The target was an Hpt domain-containing protein from Poseidonocella sedimentorum.

Target sequence: MGKVSELRRTECAGLEAAPLEILTRVLDPYQAEEVLCNALEELAVRLGHLERICAARDEAGIRMAASGVSKVAGRLGMIRLVQVAGDLQQSLSNDDQVARAAIEARLMRLGEASLMAFWERQEYGC

Starting nanobody, numbered sequentially along the chain: DVQLVESGGGLVQAGGSLGLSCAASGTIASFNAMGWYRQAPGKQREMVATSMSGDSEFYADSAKGRFTISRDNAKNTVYLQMNSLKPEDTAVYYCNYIQFGRGGRPLSYWGQGTQVTVSS

Every structure and every effect on binding described here came from computation, not from an experiment.

## Round 1: positions 54 and 106

Replacing G with Y at position 54 and P with A at position 106 was predicted to be damaging. In the starting binder, the backbone of G54 in CDR2 hydrogen-bonded to target E112, while P106 in CDR3 rested against target E41 and W119. The variant could not be placed reliably. Both replacements altered backbone flexibility as well as size, and either could have been responsible. The starting design remained the template.

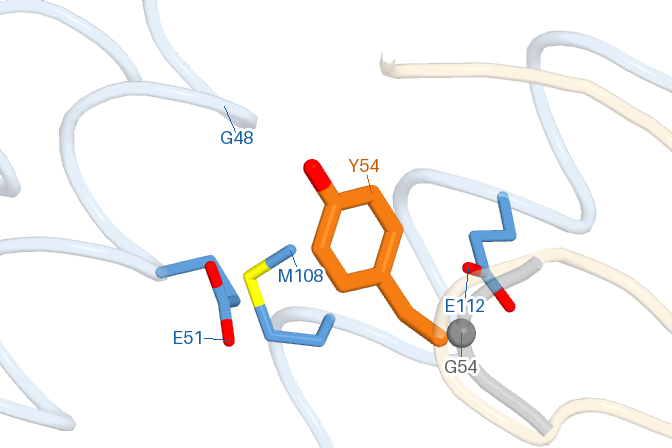
G to Y at position 54, with the old side chain in gray, the new one in orange, and target G48, E51, M108 and E112 in blue. Throughout, dashed lines are the polar contacts of just the one model drawn; some don't hold up in repeat predictions, and the text doesn't count them.

## Round 2: positions 50 and 105

With T to W at position 50 and R to E at position 105, predicted affinity fell. Binder T50 had touched target M116, and binder R105 had lain against target C37 and formed a salt bridge with E33. No dependable complex emerged. Tryptophan may have been too bulky, or the reversed charge may have been repelled by this acidic patch.

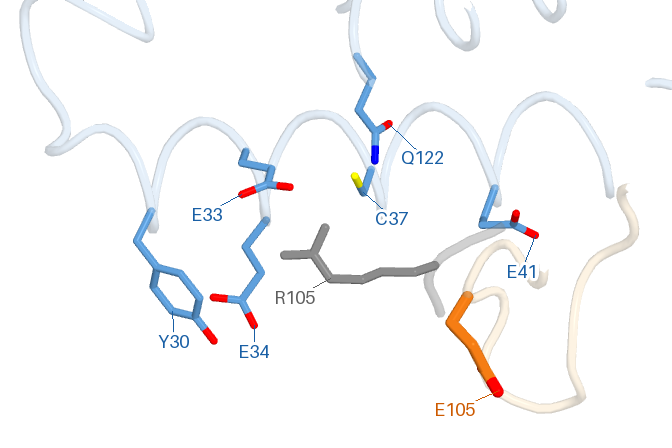
R to E at position 105, overlaid on the earlier pose near target E33, E34 and C37.

## Round 3: positions 31 and 108

The variant carrying F to Y at position 31 and S to G at position 108 was expected to be a much stronger binder. In CDR1, F31 had contacted target A44, E112 and L115. Tyrosine kept the latter two, reached L47 and G48 instead of A44, and added a hydrogen bond to E112.

Binder G108 only grazed target W119, which the serine had leaned against. Elsewhere, binder M52 reached target L115, and a backbone bond to target E41 passed from binder G101 to G103. Tyrosine's new contacts offered a plausible explanation, though glycine might also have helped CDR3 settle. Both replacements entered the template.

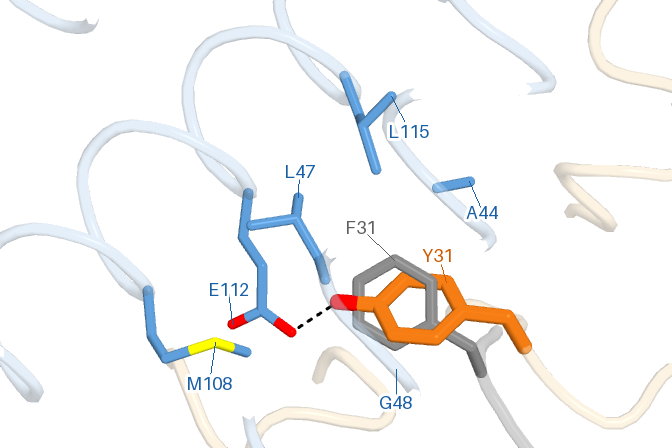
F to Y at position 31, among target A44, L47, G48, E112 and L115.

## Round 4: position 50

On its own, T to G at position 50 was predicted to be severely damaging. The binder lost the side chain that had met target M116, and the model found no convincing pose. Threonine may have both filled space and supported the strand leading into CDR2. A modest side chain here would also fit the earlier result with tryptophan, although that was part of a pair.

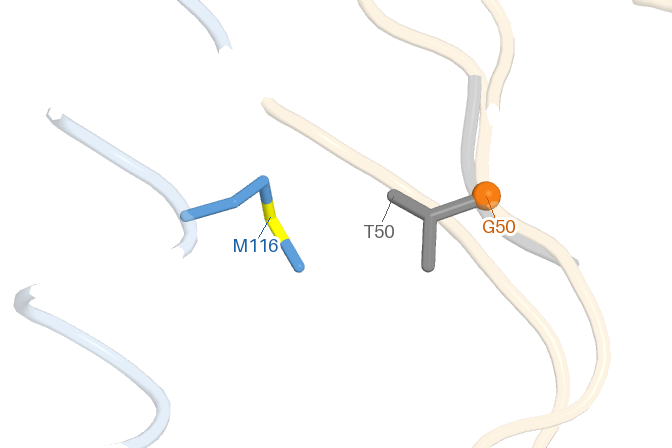
T to G at position 50, overlaid on the earlier pose beside target M116.

## Round 5: positions 31 and 104

Predicted affinity rose after Y to I at position 31 and G to E at position 104. Binder I31 stayed against target L47 and G48, a suitable surface for an aliphatic group, but gave up tyrosine's contacts with E112 and L115. Binder E104 merely brushed target C37, N38 and E41, without the backbone bond to E41 that glycine had made.

Nearby, binder G101 regained its bond to target E41, and binder P106 settled against that residue. Binder D55 also no longer sat close to the like-charged target E51. These indirect changes might have explained the gain, since the replaced residues themselves lost contacts. The pair was carried forward.

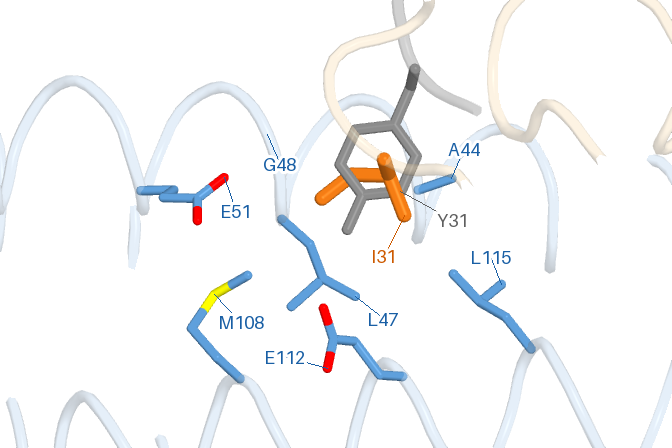
Y to I at position 31, near target L47, G48, E112 and L115.

## Round 6: positions 52 and 98

Combining M to T at position 52 with I to D at position 98 sharply lowered predicted affinity. Binder M52 had lain across target E112 and M116, and binder I98 across target M116 and W119. The variant's position was uncertain. Shortening one side chain and charging the other probably stripped nonpolar cover from target M116, though their effects could not be separated.

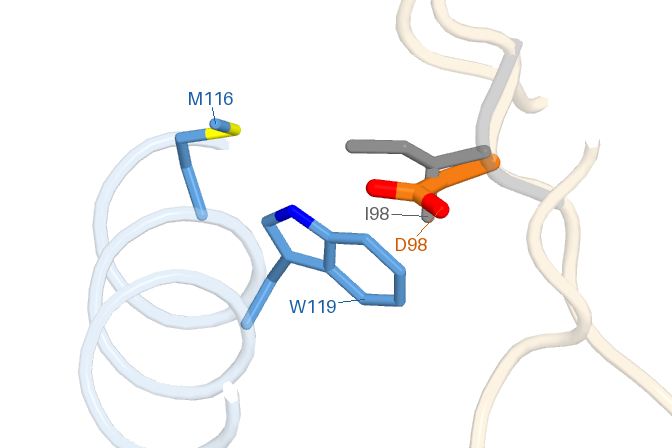
I to D at position 98, overlaid on the earlier pose by target M116 and W119.

## Round 7: position 102

R to K at position 102 was predicted to be tolerated, with essentially no change. Both residues hydrogen-bonded to target E41 through the binder's backbone, so the exact side chain probably mattered little, at least between these positively charged options. The template kept arginine.

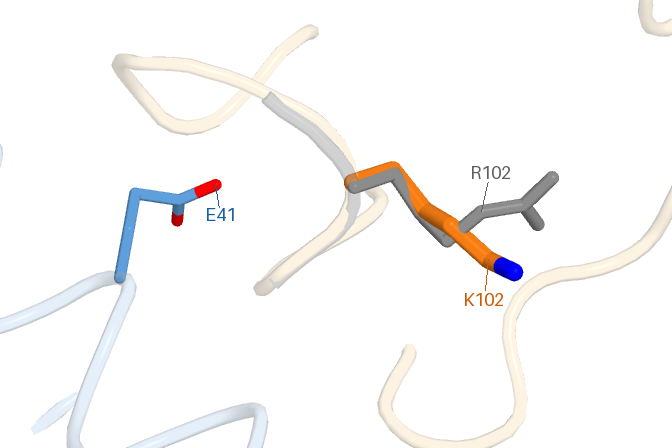
R to K at position 102, next to target E41.

## Round 8: positions 55 and 58

Predicted affinity held about level with D to N at position 55 and F to W at position 58. Binder residue 55 had only a glancing contact with target E112 in either form. Binder W58 still met target A113 but lost phenylalanine's contact with M116, and framework hydrogen bonds to target W119 and Y124 also disappeared. The site seemed to accept a larger ring without net benefit, and neither replacement was kept.

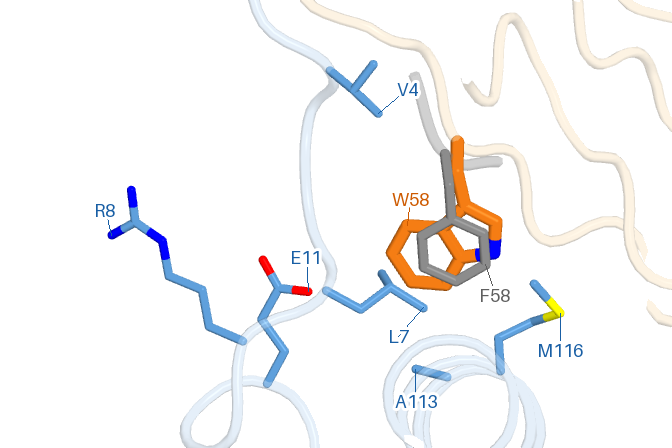
F to W at position 58, near target A113 and M116.

## Round 9: positions 98 and 105

A far weaker binder was expected from I to F at position 98 together with R to K at position 105. In the template, binder I98 fitted against target M116 and W119, and binder R105 against target C37. The variant had no trustworthy pose. Both replacements preserved the general chemistry, so shape may have mattered, whether through the wider ring at 98 or the loss of arginine's flat guanidinium group.

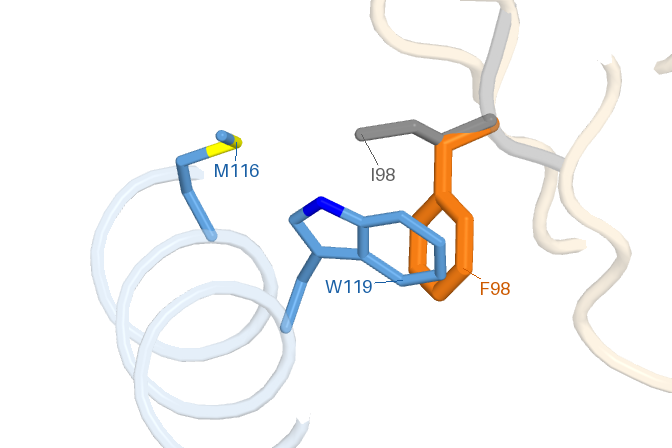
I to F at position 98, overlaid on the earlier pose beside target M116 and W119.

## Round 10: positions 98 and 104

I to R at position 98, paired with E to G at position 104, was predicted to be damaging. Binder R98 stayed against target W119, hydrogen-bonded to its backbone and formed a salt bridge with target E123, but it left M116. Binder residue 104 remained peripheral. The pose shifted, costing binder F100 its contact with target L115 and binder G101 its bond to target E41. The new polar interactions apparently did not repay those losses.

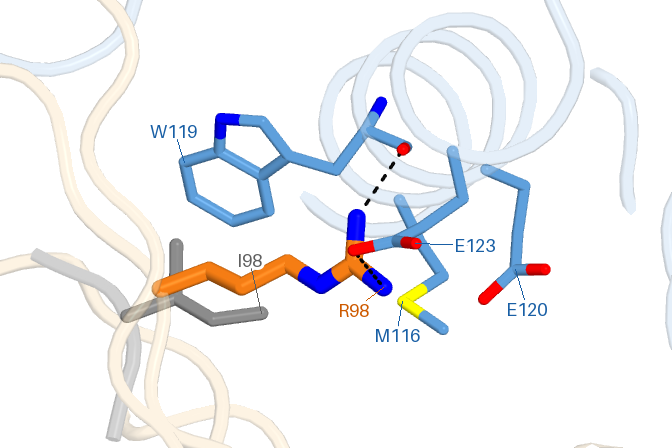
I to R at position 98, with target M116, W119, E120 and E123.

## Round 11: position 52

Predicted affinity dropped steeply with M to Y at position 52. Methionine had nestled against target E112 and M116, whereas the tyrosine variant could not be positioned with any certainty. Taken with the earlier threonine pair, this suggested a space suited to a long, flexible side chain, which neither a rigid ring nor a short branch could imitate.

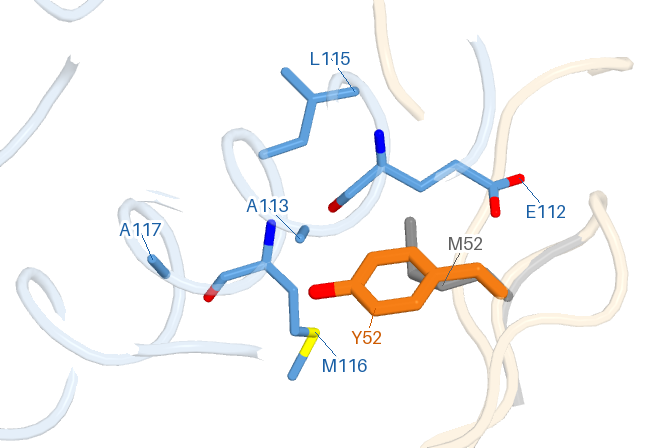
M to Y at position 52, overlaid on the earlier pose near target E112, L115 and M116.

## Round 12: position 54

Made alone, G to Y at position 54 was predicted to be advantageous. The binder kept its backbone bond to target E112, while the new ring lay against target E51, M108 and E112 and hydrogen-bonded to E51. Binder S53 and D55 gained backbone bonds to target E112, although framework Y37 lost its bonds to target W119 and E120.

Tyrosine seemed to suit this mixed surface by offering both a nonpolar face and a polar tip. That cast suspicion on the proline replacement in round 1, though the template had changed since then. Y54 joined the template.

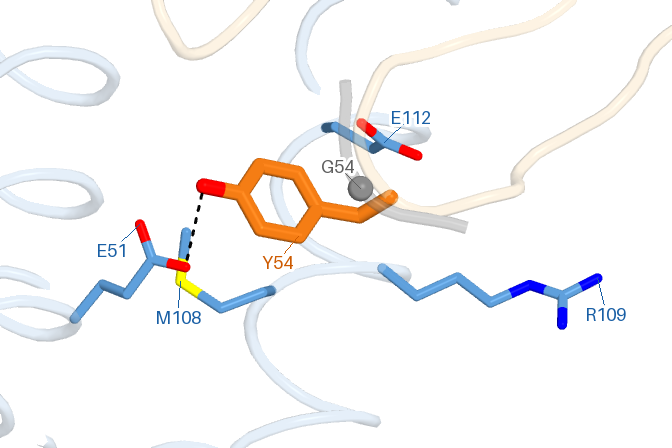
G to Y at position 54, with target E51, M108, R109 and E112.

## Round 13: positions 54 and 56

Y to I at position 54 plus S to D at position 56 was expected to give a much weaker binder. Binder I54 covered the same target residues as tyrosine but could not hydrogen-bond to E51. Binder S56 had bonded to target E112 through both backbone and side chain. Aspartate kept the backbone bond but put a negative charge beside that glutamate, and binder S53 lost its own bond to it. Repulsion and the missing hydroxyl groups could both have contributed.

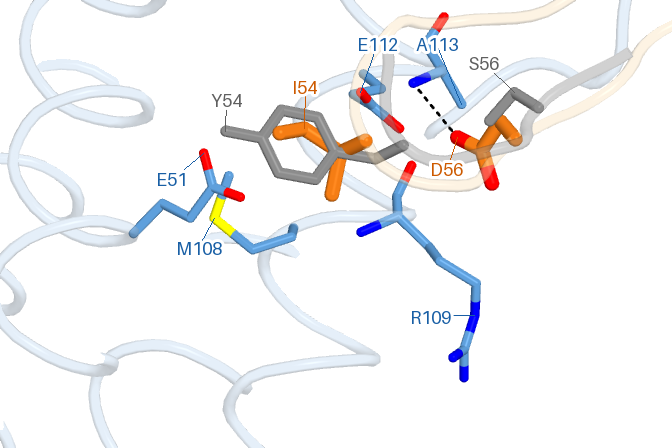
Y to I at position 54 and S to D at position 56, near target E51, M108, R109, E112 and A113.

## Round 14: positions 54 and 100

The pairing of Y to K at position 54 and F to L at position 100 was predicted to be highly damaging. It removed the binder's ring beside target E51, M108 and E112, along with the ring covering target L115, M116 and W119. No credible pose resulted. Lysine might have complemented the glutamates, but any such benefit was apparently outweighed.

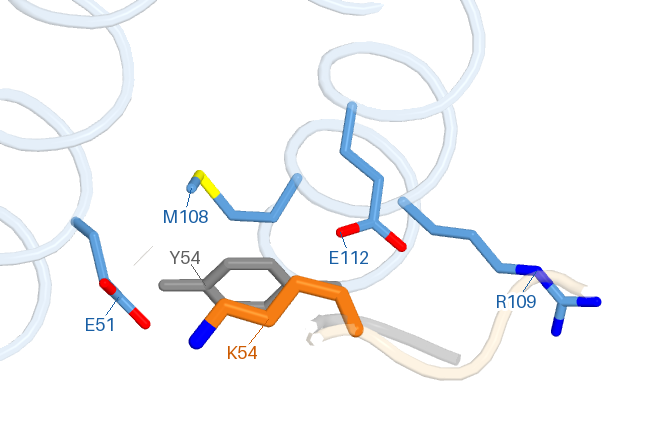
Y to K at position 54, overlaid on the earlier pose by target E51, M108 and E112.

## Round 15: positions 31 and 105

I to Y at position 31 and R to K at position 105 together lowered predicted affinity. Binder Y31 kept target A44, exchanged L47 for E112 and L115, and hydrogen-bonded to E112. Binder K105 still touched target C37 but lacked arginine's salt bridge with E33. As the pose moved, binder S53 and D55 lost their backbone bonds to target E112. Tyrosine may have competed with CDR2 for that glutamate, or the missing salt bridge may have loosened CDR3.

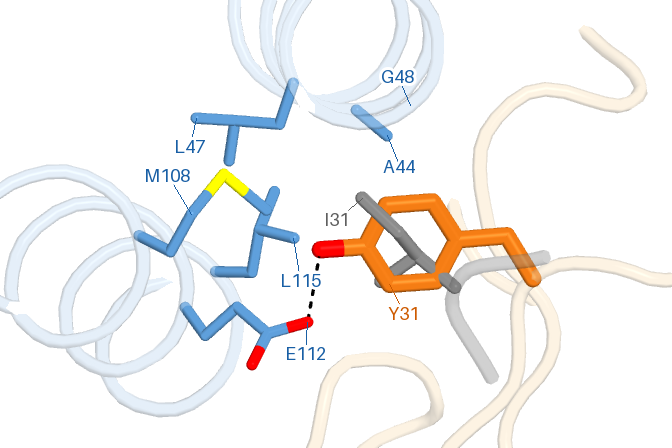
I to Y at position 31, among target A44, L47, E112 and L115.

## Round 16: position 101

With G to K at position 101, predicted affinity fell a long way. Glycine's backbone had hydrogen-bonded to target E41, but lysine scarcely reached it despite the opposite charge. The binder shifted, and its F100 lost contact with target M116. The loop probably needed glycine's small size or backbone freedom to wrap around this glutamate.

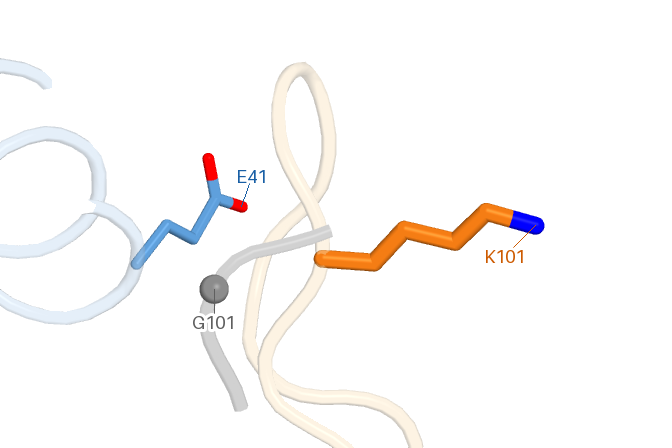
G to K at position 101 near target E41, with the old binder overlaid on the new pose.

## Round 17: position 100

F to L at position 100 was expected to make a far weaker binder. Phenylalanine had spanned target L115, M116 and W119, and with leucine the complex could not be modelled reliably. Hydrophobicity alone seemed insufficient, suggesting that the broad ring mattered. This replacement could by itself have accounted for round 14, leaving the effect of lysine at 54 unresolved.

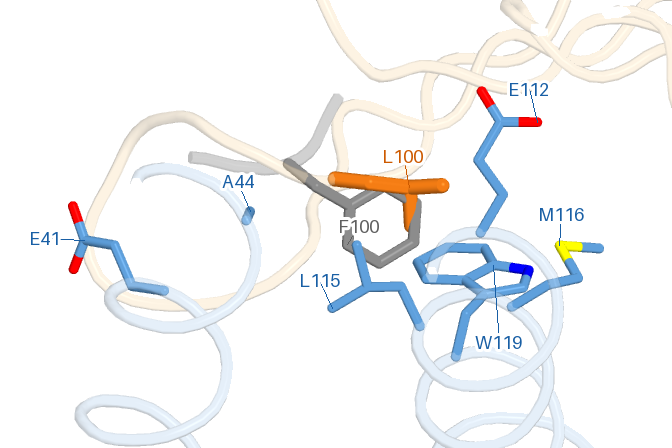
F to L at position 100, overlaid on the earlier pose against target L115, M116 and W119.

## Round 18: positions 58 and 104

Introducing F to H at position 58 and E to G at position 104 was predicted to be very damaging. Binder F58 had covered target A113 and M116, while binder E104 sat near the like-charged target E34. The variant's placement was unresolved. A smaller, more polar ring may have covered that patch poorly, which would fit the tolerance of tryptophan. However, G104 also appeared in round 10 and could have loosened the loop.

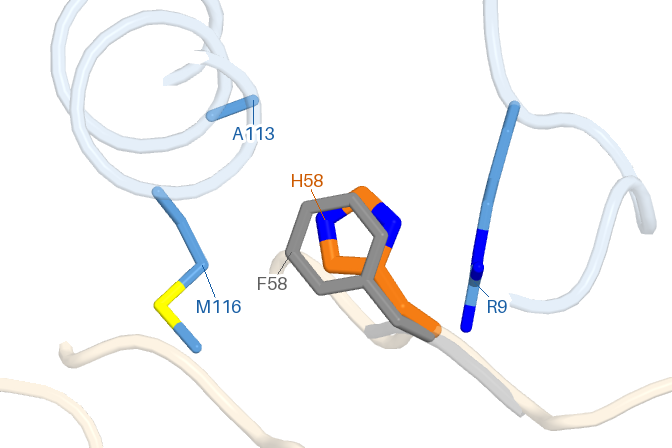
F to H at position 58, overlaid on the earlier pose near target A113 and M116.

## The resulting design

The best design overall came from round 12. It carried F to I at position 31, G to Y at position 54, G to E at position 104 and S to G at position 108. Its interface was modelled with confidence, and it was expected to be a much stronger binder than the start.

Final sequence: DVQLVESGGGLVQAGGSLGLSCAASGTIASINAMGWYRQAPGKQREMVATSMSYDSEFYADSAKGRFTISRDNAKNTVYLQMNSLKPEDTAVYYCNYIQFGRGERPLGYWGQGTQVTVSS

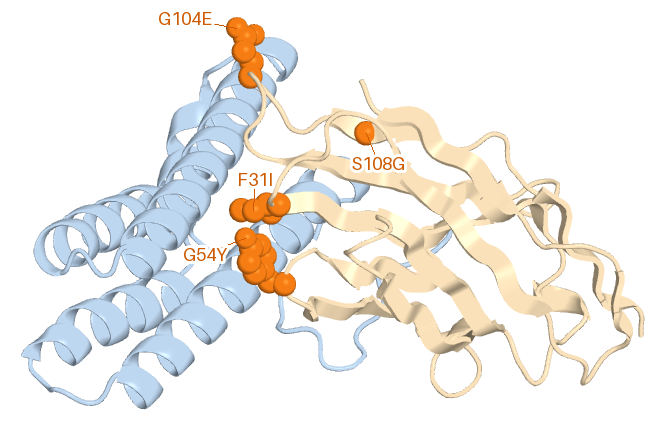
The final complex, with the target in pale blue, the binder in pale orange and the side chains that differ from the start as orange spheres.

## What this target wanted

The predictions favored closely fitted nonpolar side chains over the target's helical patch of A113, L115, M116 and W119. The clearest cases were the binder's flexible M52 and aromatic F100, along with a small T50. Paired replacements also pointed to I98 and a large hydrophobic ring at 58, while binder I31 covered target A44 and L47.

Around that patch, the predictions favored hydrogen bonds to the target's glutamates. The backbone of binder residues 53 to 56 and the S56 hydroxyl held target E112, and binder Y54 reached target E51. In CDR3, the backbone of residues 101 to 103 held target E41, with glycine preferred at 101 and either arginine or lysine accepted at 102. Binder P106 against target W119 and binder R105 opposite target E33 looked worth keeping, though neither was tested alone.

The predictions argued against glycine at binder position 50, tyrosine at 52, leucine at 100 and lysine at 101. Less directly, they discouraged charge at 98 and acidic residues at 56 or 105. Even on this acidic target, a positive side chain appeared to be a poor trade for a well-fitted nonpolar contact or backbone hydrogen bond.